# Mutating a nanobody against a Eubacterium phage protein

A phenylalanine sits in a loop of the target, a phage protein from Eubacterium, flanked by a glycine and a lysine. This loop, the adjoining strands and a nearby helical surface form the site addressed by a 112-residue nanobody. Every structure and binding outcome here comes from computation, with no measurement behind it.

Target: MNIEVKIVEYLNKNGFKAYANVPSDRPNSFVTVERTGGSNDSVVIDRPTVAIQAWADKRLSASELAYSIRDALIGMVSEVNICKVSINSIYNYPDPESGSNRYQLVVDFVTT

Starting nanobody: EVQLVESGGGLVQAGGSLRLSCVASGITVSTNRLAWYRQPPGNERDWVATIISDIIFYADSVKGRFTVSRDNAKNTLYLQMNSLEPEDTATYYCWDLRNNIWGQGTLVTVSS

Computed backbone of the complex, before any changes:
């Protein structure tokens, strides 16, 4: 499966504005999803590592958004072909180019 | 112990307005992620809007017409619906993601 697409669809169904790319007309608050790595143990098992970024007008608002995303992602184990969801880390990650307020979640999945 | 109770639904003509209320108990509306969903007759529930701290997300179909607000003293979430269309006819629910608790719903009927 394409884990980025699955996460974006899941988050949008759960009341977030999530994208695979930063939109050209940026909203005040939104979520971006990018696979950054992972390993493939077999033809049928994938272990993606995914960065999920919470963008907001204020640093604490970006933090609150990130924790709400975490809560939603924990429920993702109920989705077809999602075997495990592990929240690796959540941290302040301002965009260095623009200085925009952003928190990052690093999430490890096991998928089939 | 967590309860959400919606009210304010009714019959309104196209172009009209209604304000829905969701009274919460067992949680605090100012510190929890809450969302509005709607279920049109014979269809699945669709996301309408979400509030997380000071962040509000809207579905594209309602953006600019619907406004979410809250009254922390009354522990109440509001949905102000303006410029109503027949396609907005649905049972409207509020939802608490953390506890996976839905209200009983309030019916909105928009006549043409």
């Amino acid at each position: 499966m394409n884990i980025e697409v699955k996460i974006v669809e899941y988050l949008n169904k759960n009341g977030f504005k999530a994208y695979a790319n930063v939109p050209s007309d940026r909203p005040n608050s939104f979520v971006t999803v990018e696979r950054t790595g992972g390993s493939n143990d077999s033809v049928v098992i994938d272990r993606p590592t995914v960065a999920i970024q919470a963008w907001a007008d204020k640093r604490l608002s970006a933090s609150e958004l990130a924790y709400s995303i975490r809560d939603a992602l924990i429920g993702m184990v109920s989705e077809v072909n999602i075997c495990k969801v592990s929240i690796n880390s959540i941290y302040n990650y301002p965009d260095p180019e623009s200085g925009s307020n952003r928190y990052q979640l690093v999430v490890d999945f096991v998928t089939t | 112990e967590v309860q959400l109770v919606e009210s304010g639904g009714g019959l309104v003509q196209a172009g009209g307005s209604l304000r829905l209320s969701c009274v919460a108990s067992g949680i605090t509306v100012s510190t929890n992620r809450l969302a509005w969903y709607r279920q049109p007759p014979g269809n699945e529930r669709d996301w309408v809007a979400t509030i997380i701290s000071d962040i509000i997300f809207y579905a594209d179909s309602v953006k600019g017409r619907f406004t979410v607000s809250r009254d922390n003293a009354k522990n109440t979430l509001y949905l102000q619906m303006n410029s109503l269309e027949p396609e907005d006819t649905a049972t409207y629910y509020c939802w608490d993601l953390r506890n996976n608790i839905w209200g009983q719903g309030t019916l909105v009927t928009v006549s043409s």

Residues are numbered sequentially along each chain, not by an antibody scheme. Initially, the nanobody's CDR2 covers target Phe16 and reaches the helix bearing Glu64 and Leu65, while CDR3 meets that helix near Asp71. Each variant is built on the running best and compared with it.

1. L97Q changes nanobody Leu97, a CDR3 residue resting against target Ala72. Introducing it is predicted to raise binding, and the variant becomes the running best. Gln97 hydrogen-bonds to target Ser68, and nanobody Arg33 gains a salt bridge to target Asp71, although a few contacts with the target's loop region disappear. Glutamine may suit this polar stretch by letting that bridge form.

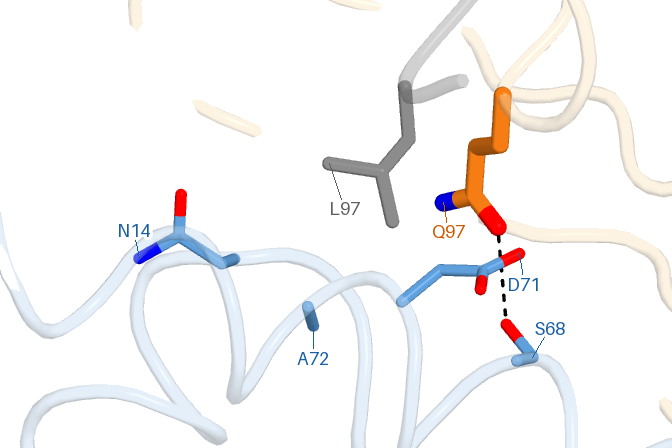
L97Q beside target Asn14, Ser68, Asp71 and Ala72, with the old side chain gray, the new one orange and target residues blue. These views use one predicted model apiece and draw its polar contacts as dashes; the text goes by what most predictions agree on, which may be fewer bonds.

2. F57M replaces the CDR2 ring that touches target Phe16, Lys17, Ser29, Phe30 and Leu65. When evaluated computationally, the mutation hurts binding. Methionine retains only Phe16 and Leu65, and nanobody Arg33 loses its bridge to Asp71. A flexible chain probably cannot cover this broad patch as a flat ring does.

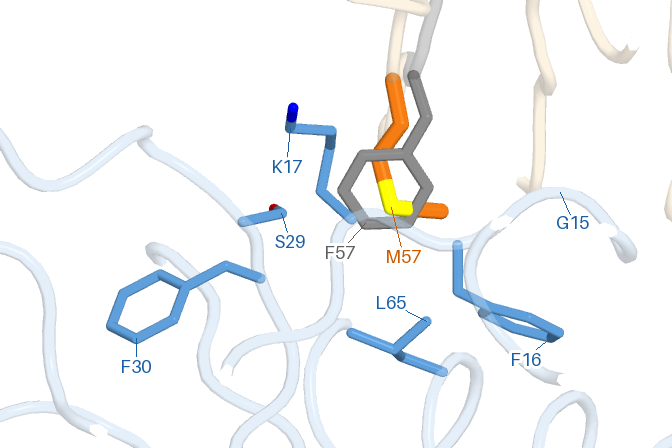
F57M among target Gly15, Phe16, Lys17, Ser29, Phe30 and Leu65.

3. Q97H exchanges the glutamine that hydrogen-bonds to target Ser68. Incorporating it is expected to reduce affinity. Histidine lies against target Asp71 instead, while nanobody Arg33 gives up Asp71 and Ser68 for Asn14 and Phe16. The ring may be displacing the arginine from its acidic partner.

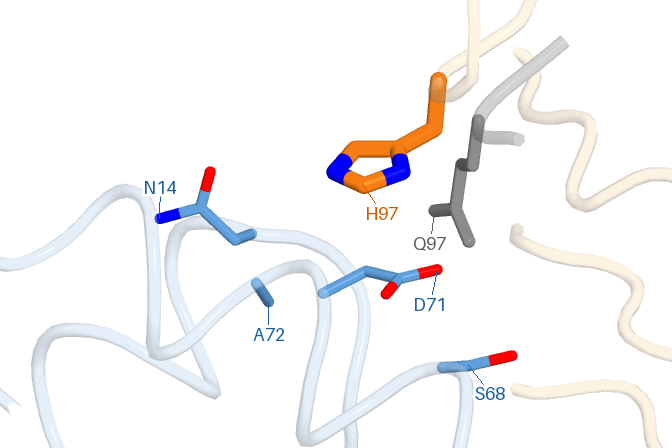
Q97H near target Asn14, Ser68, Asp71 and Ala72.

4. Y58I alters a CDR2 residue that hydrogen-bonds to target Lys17 through its backbone. In silico, affinity improves, and L97Q/Y58I becomes the running best. The same bond persists, so the contacts do not explain the gain. A smaller, beta-branched side chain might steady the nanobody's own backbone here.

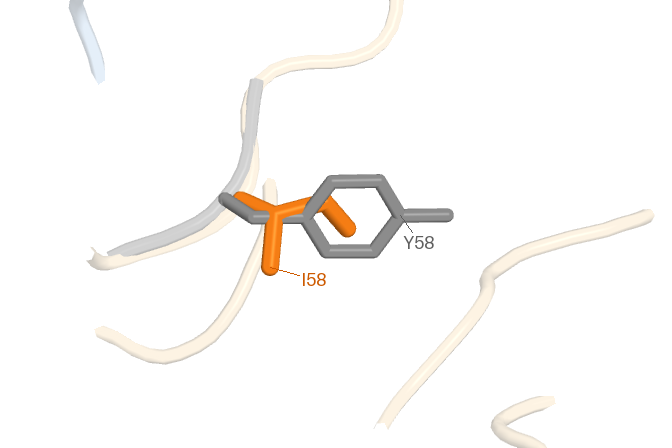
Y58I, with no target residue near enough to be drawn.

5. I55M replaces a CDR2 isoleucine nestled against target Ser29, Ser61 and Leu65. Introducing it is predicted to lower binding sharply. Methionine reaches the same residues, but nanobody Arg33 loses Glu64, Tyr67 and Ser68 and turns toward the target's loop. The longer chain probably fits differently enough to disturb the interface elsewhere.

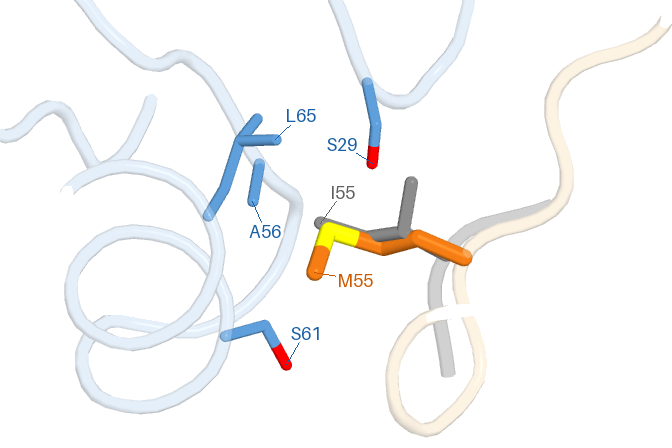
I55M beside target Ser29, Ala56, Ser61 and Leu65.

6. F57G removes the side chain spanning target Phe16, Lys17, Ser29, Phe30 and Leu65. Modelled binding suffers badly, and no reliable arrangement of the complex emerges. Glycine presumably leaves the patch uncovered and may also loosen CDR2.

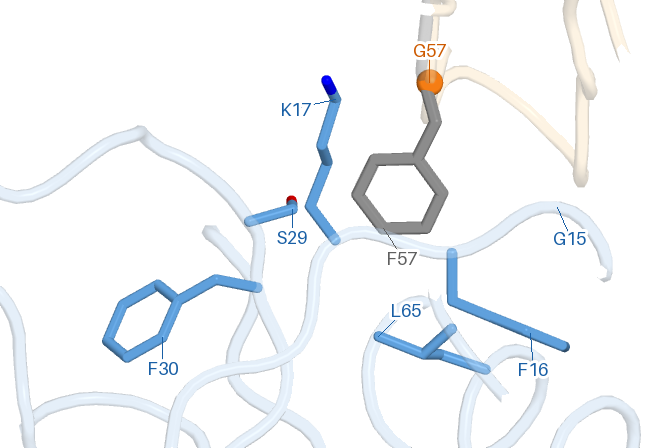
F57G laid onto the earlier design's pose, with target Gly15, Phe16, Lys17, Ser29, Phe30 and Leu65.

7. I58W puts a large aromatic at the position whose backbone bonds to target Lys17. Incorporating it is expected to reduce affinity. The bond survives, and nanobody Trp47 even gains contact with Lys17, so the contacts leave the decline unexplained. With both tyrosine and tryptophan trailing isoleucine, aromatic bulk seems unhelpful here.

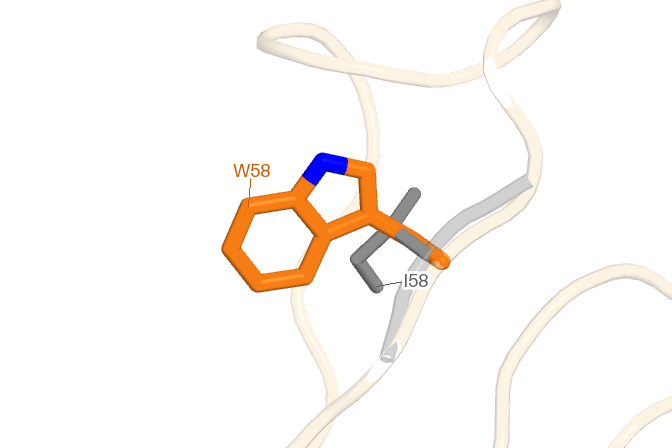
I58W, with no target residue within drawing range.

8. A59D changes a CDR2 alanine that only grazes target Lys17. Computed affinity falls far below that of the running best. Aspartate also just brushes the lysine, forming no salt bridge, and nanobody Gln97 sits less snugly against target Ser68. These modest shifts hardly account for the loss, though a charge stripped of water without gaining a partner could be costly.

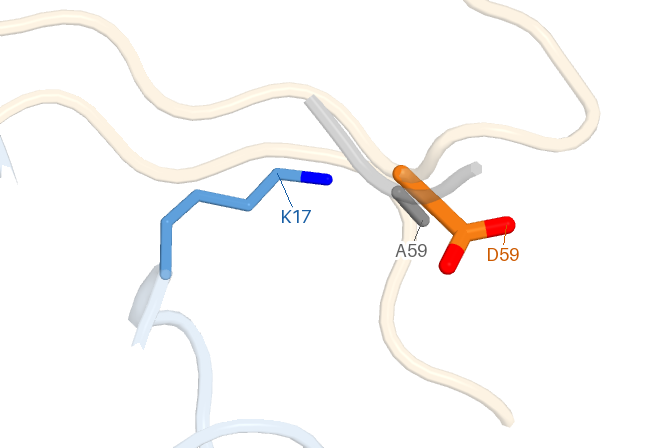
A59D next to target Lys17.

9. F57L substitutes an aliphatic side chain for the ring contacting target Phe16, Lys17, Ser29, Phe30 and Leu65. Introducing it is predicted to weaken binding greatly. Leucine keeps only Phe16 and Ser29, and nanobody Arg33 loses target Glu64 and Tyr67. Hydrophobicity alone appears insufficient without the ring's reach and shape.

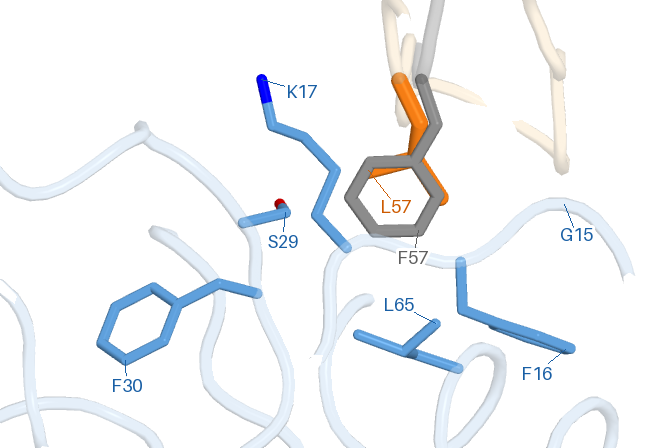
F57L among target Gly15, Phe16, Lys17, Ser29, Phe30 and Leu65.

10. Q97P replaces the glutamine that now hydrogen-bonds to both the side chain and backbone of target Ser68. In the modelling, it neither helps nor hurts binding, and Gln97 stays. Proline makes no lasting target contact. Nanobody Arg33 loses Glu64, Tyr67 and Ser68 but keeps Asp71, while other residues gain contacts with target Lys13, Phe16 and Lys17. Those gains may compensate, and the Ser68 bonds appear dispensable.

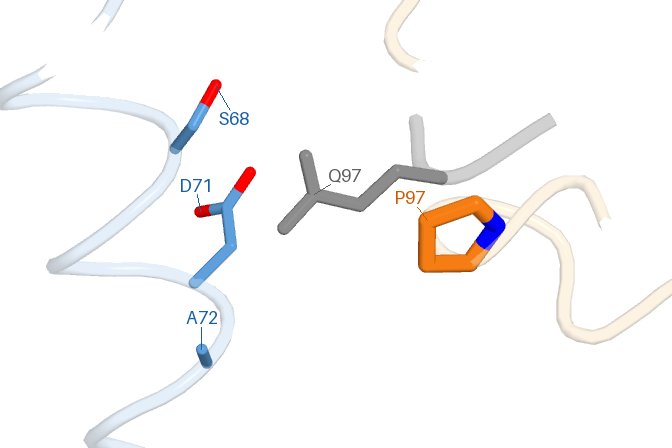
Q97P near target Ser68, Asp71 and Ala72.

11. F57I places a beta-branched residue where phenylalanine meets target Phe16, Lys17, Ser29, Phe30 and Leu65. Incorporating it is expected to cut affinity severely, and the nanobody cannot be placed with confidence. Isoleucine concentrates its bulk near the backbone and probably cannot span the patch.

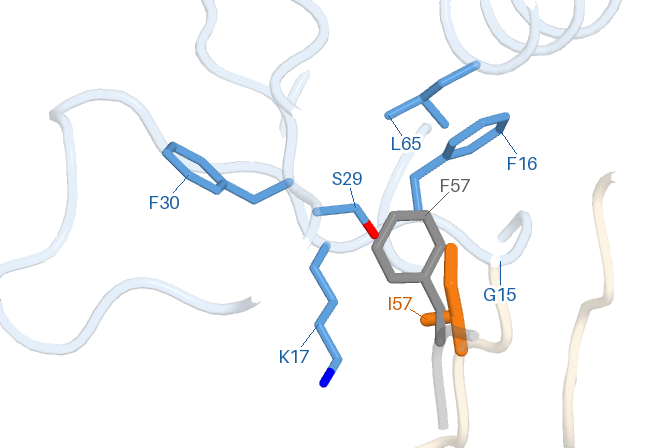
F57I with target Gly15, Phe16, Lys17, Ser29, Phe30 and Leu65.

12. F57M returns, now in the L97Q/Y58I background, replacing the same ring contacts. In silico, affinity declines steeply relative to the running best. Methionine again holds only target Phe16 and Leu65, while nanobody Arg33 loses Glu64 and nanobody Ile52 loses Leu65. Incomplete coverage is the likely fault in both backgrounds.

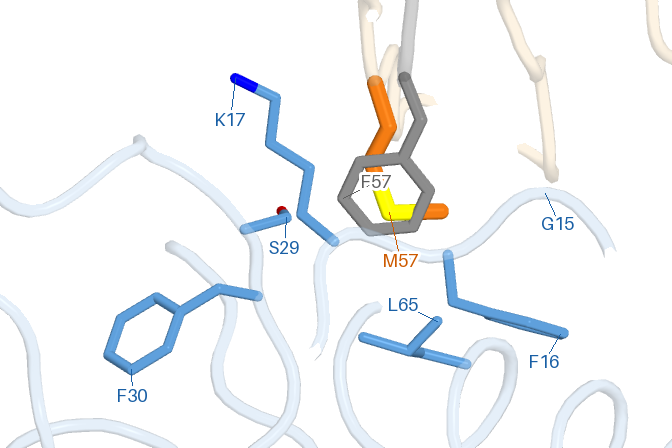
F57M in this background, among target Gly15, Phe16, Lys17, Ser29, Phe30 and Leu65.

13. S53D changes a CDR2 serine lying against target Glu64. Introducing it is predicted to lower binding drastically, leaving no dependable model of the complex. Repulsion is the likely cause, since the new carboxylate would face the glutamate and sit next to the nanobody's own Asp54.

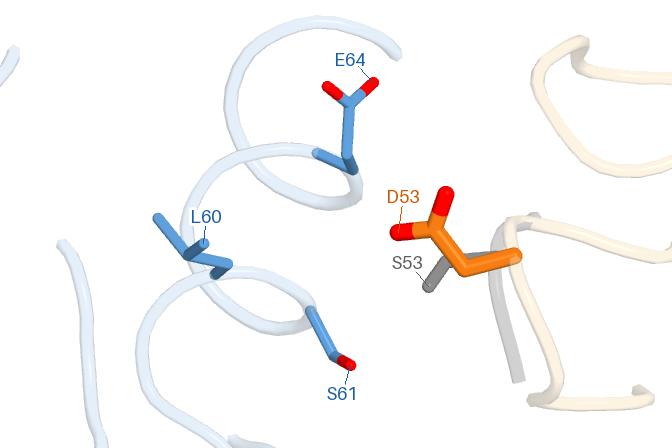
S53D superimposed on the earlier design's pose, with target Leu60, Ser61 and Glu64.

14. I55T makes the residue touching target Ser29, Ser61 and Leu65 smaller and more polar. When evaluated computationally, it damages binding heavily, and the bound position becomes uncertain. Threonine keeps the branching but offers Leu65 less nonpolar surface. Together with methionine, it suggests that both shape and hydrophobicity matter here.

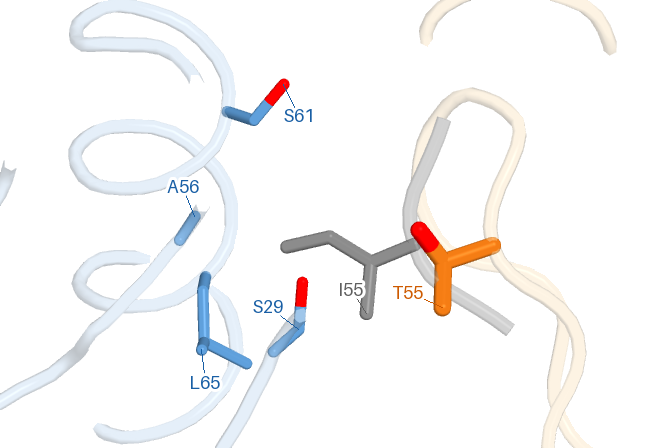
I55T beside target Ser29, Ala56, Ser61 and Leu65.

15. R33N replaces the CDR1 arginine that forms salt bridges with target Glu64 and Asp71 and lies along Tyr67 and Ser68, near the like-charged Arg70. Incorporating it is expected to reduce affinity greatly, and no trustworthy bound structure results. Short, neutral asparagine presumably cannot link the two acids, a loss that outweighs any relief from repulsion.

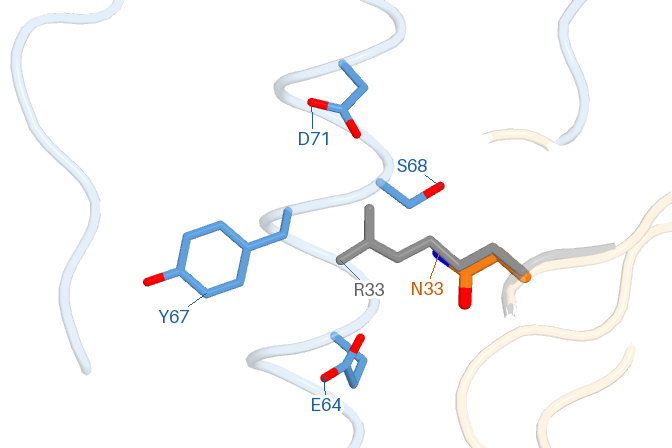
R33N laid onto the earlier design's pose, with target Glu64, Tyr67, Ser68 and Asp71.

16. S53L enlarges the serine adjoining target Glu64. Computed affinity improves over the running best, and the mutation is carried forward. Leucine still contacts Glu64, although nanobody Ile52 loses target Leu65. With no new partner to explain the gain, leucine may simply cover more of the glutamate's aliphatic stem without adding a repelling charge.

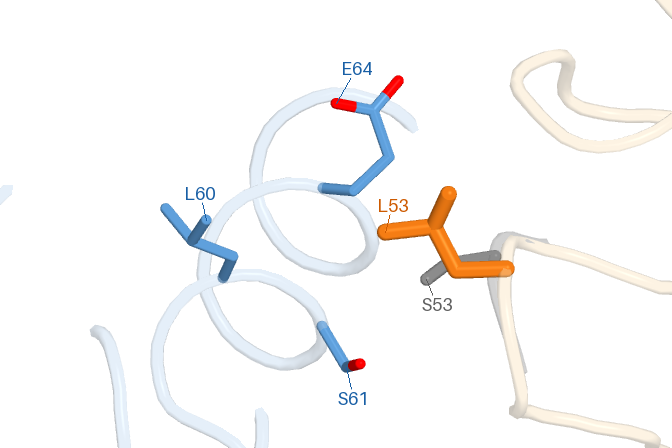
S53L near target Leu60, Ser61 and Glu64.

17. T50V changes a CDR2 threonine that hydrogen-bonds to the backbone of target Gly15. Introducing it is predicted to lower binding, so Thr50 stays. Valine touches Gly15 without that bond, and nanobody Phe57 loses target Phe30, though nanobody Trp47 gains a hydrogen bond to the backbone of target Asn12. Because valine and threonine are similar in shape, the missing hydroxyl is the probable cause.

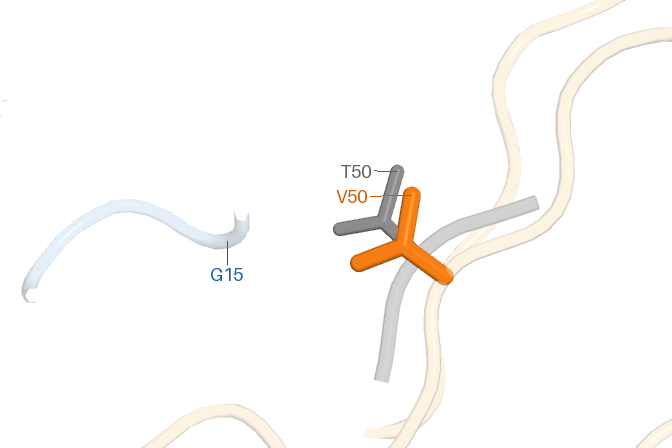
T50V next to target Gly15.

The best design overall is L97Q/Y58I/S53L, with a confidently modelled interface and predicted binding far better than that of the starting nanobody.

Final nanobody: EVQLVESGGGLVQAGGSLRLSCVASGITVSTNRLAWYRQPPGNERDWVATIILDIIFIADSVKGRFTVSRDNAKNTLYLQMNSLEPEDTATYYCWDQRNNIWGQGTLVTVSS

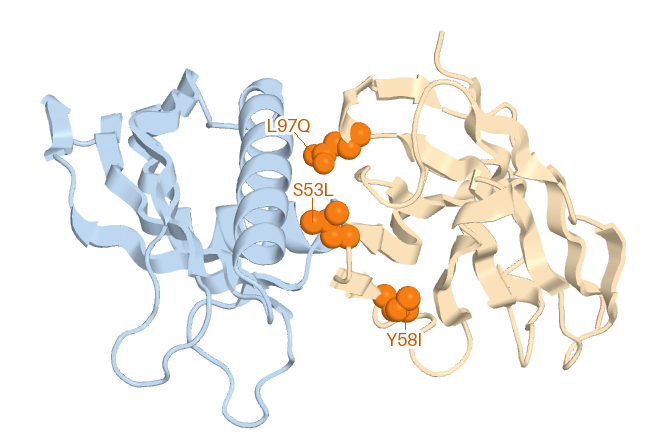
The final complex, with the target pale blue, the nanobody pale orange and the side chains that differ from the start as orange spheres.

The predictions favor a binder that grips both the target's Phe16 region and its helix. Nanobody Phe57 supplies a broad aromatic ring across target Phe16, Lys17, Ser29, Phe30 and Leu65, and Ile55 fits a compact hydrophobic group beside it. Arg33 provides a long, positive side chain between target Glu64 and Asp71, while Thr50 offers a hydroxyl to the backbone of target Gly15. Around these anchors, the predictions favor leucine at nanobody position 53, isoleucine at 58, and glutamine or proline at 97. They argue against aspartate at 53 or 59, aromatic bulk at 58, leucine or histidine at 97, and every replacement tried at 33, 50, 55 and 57.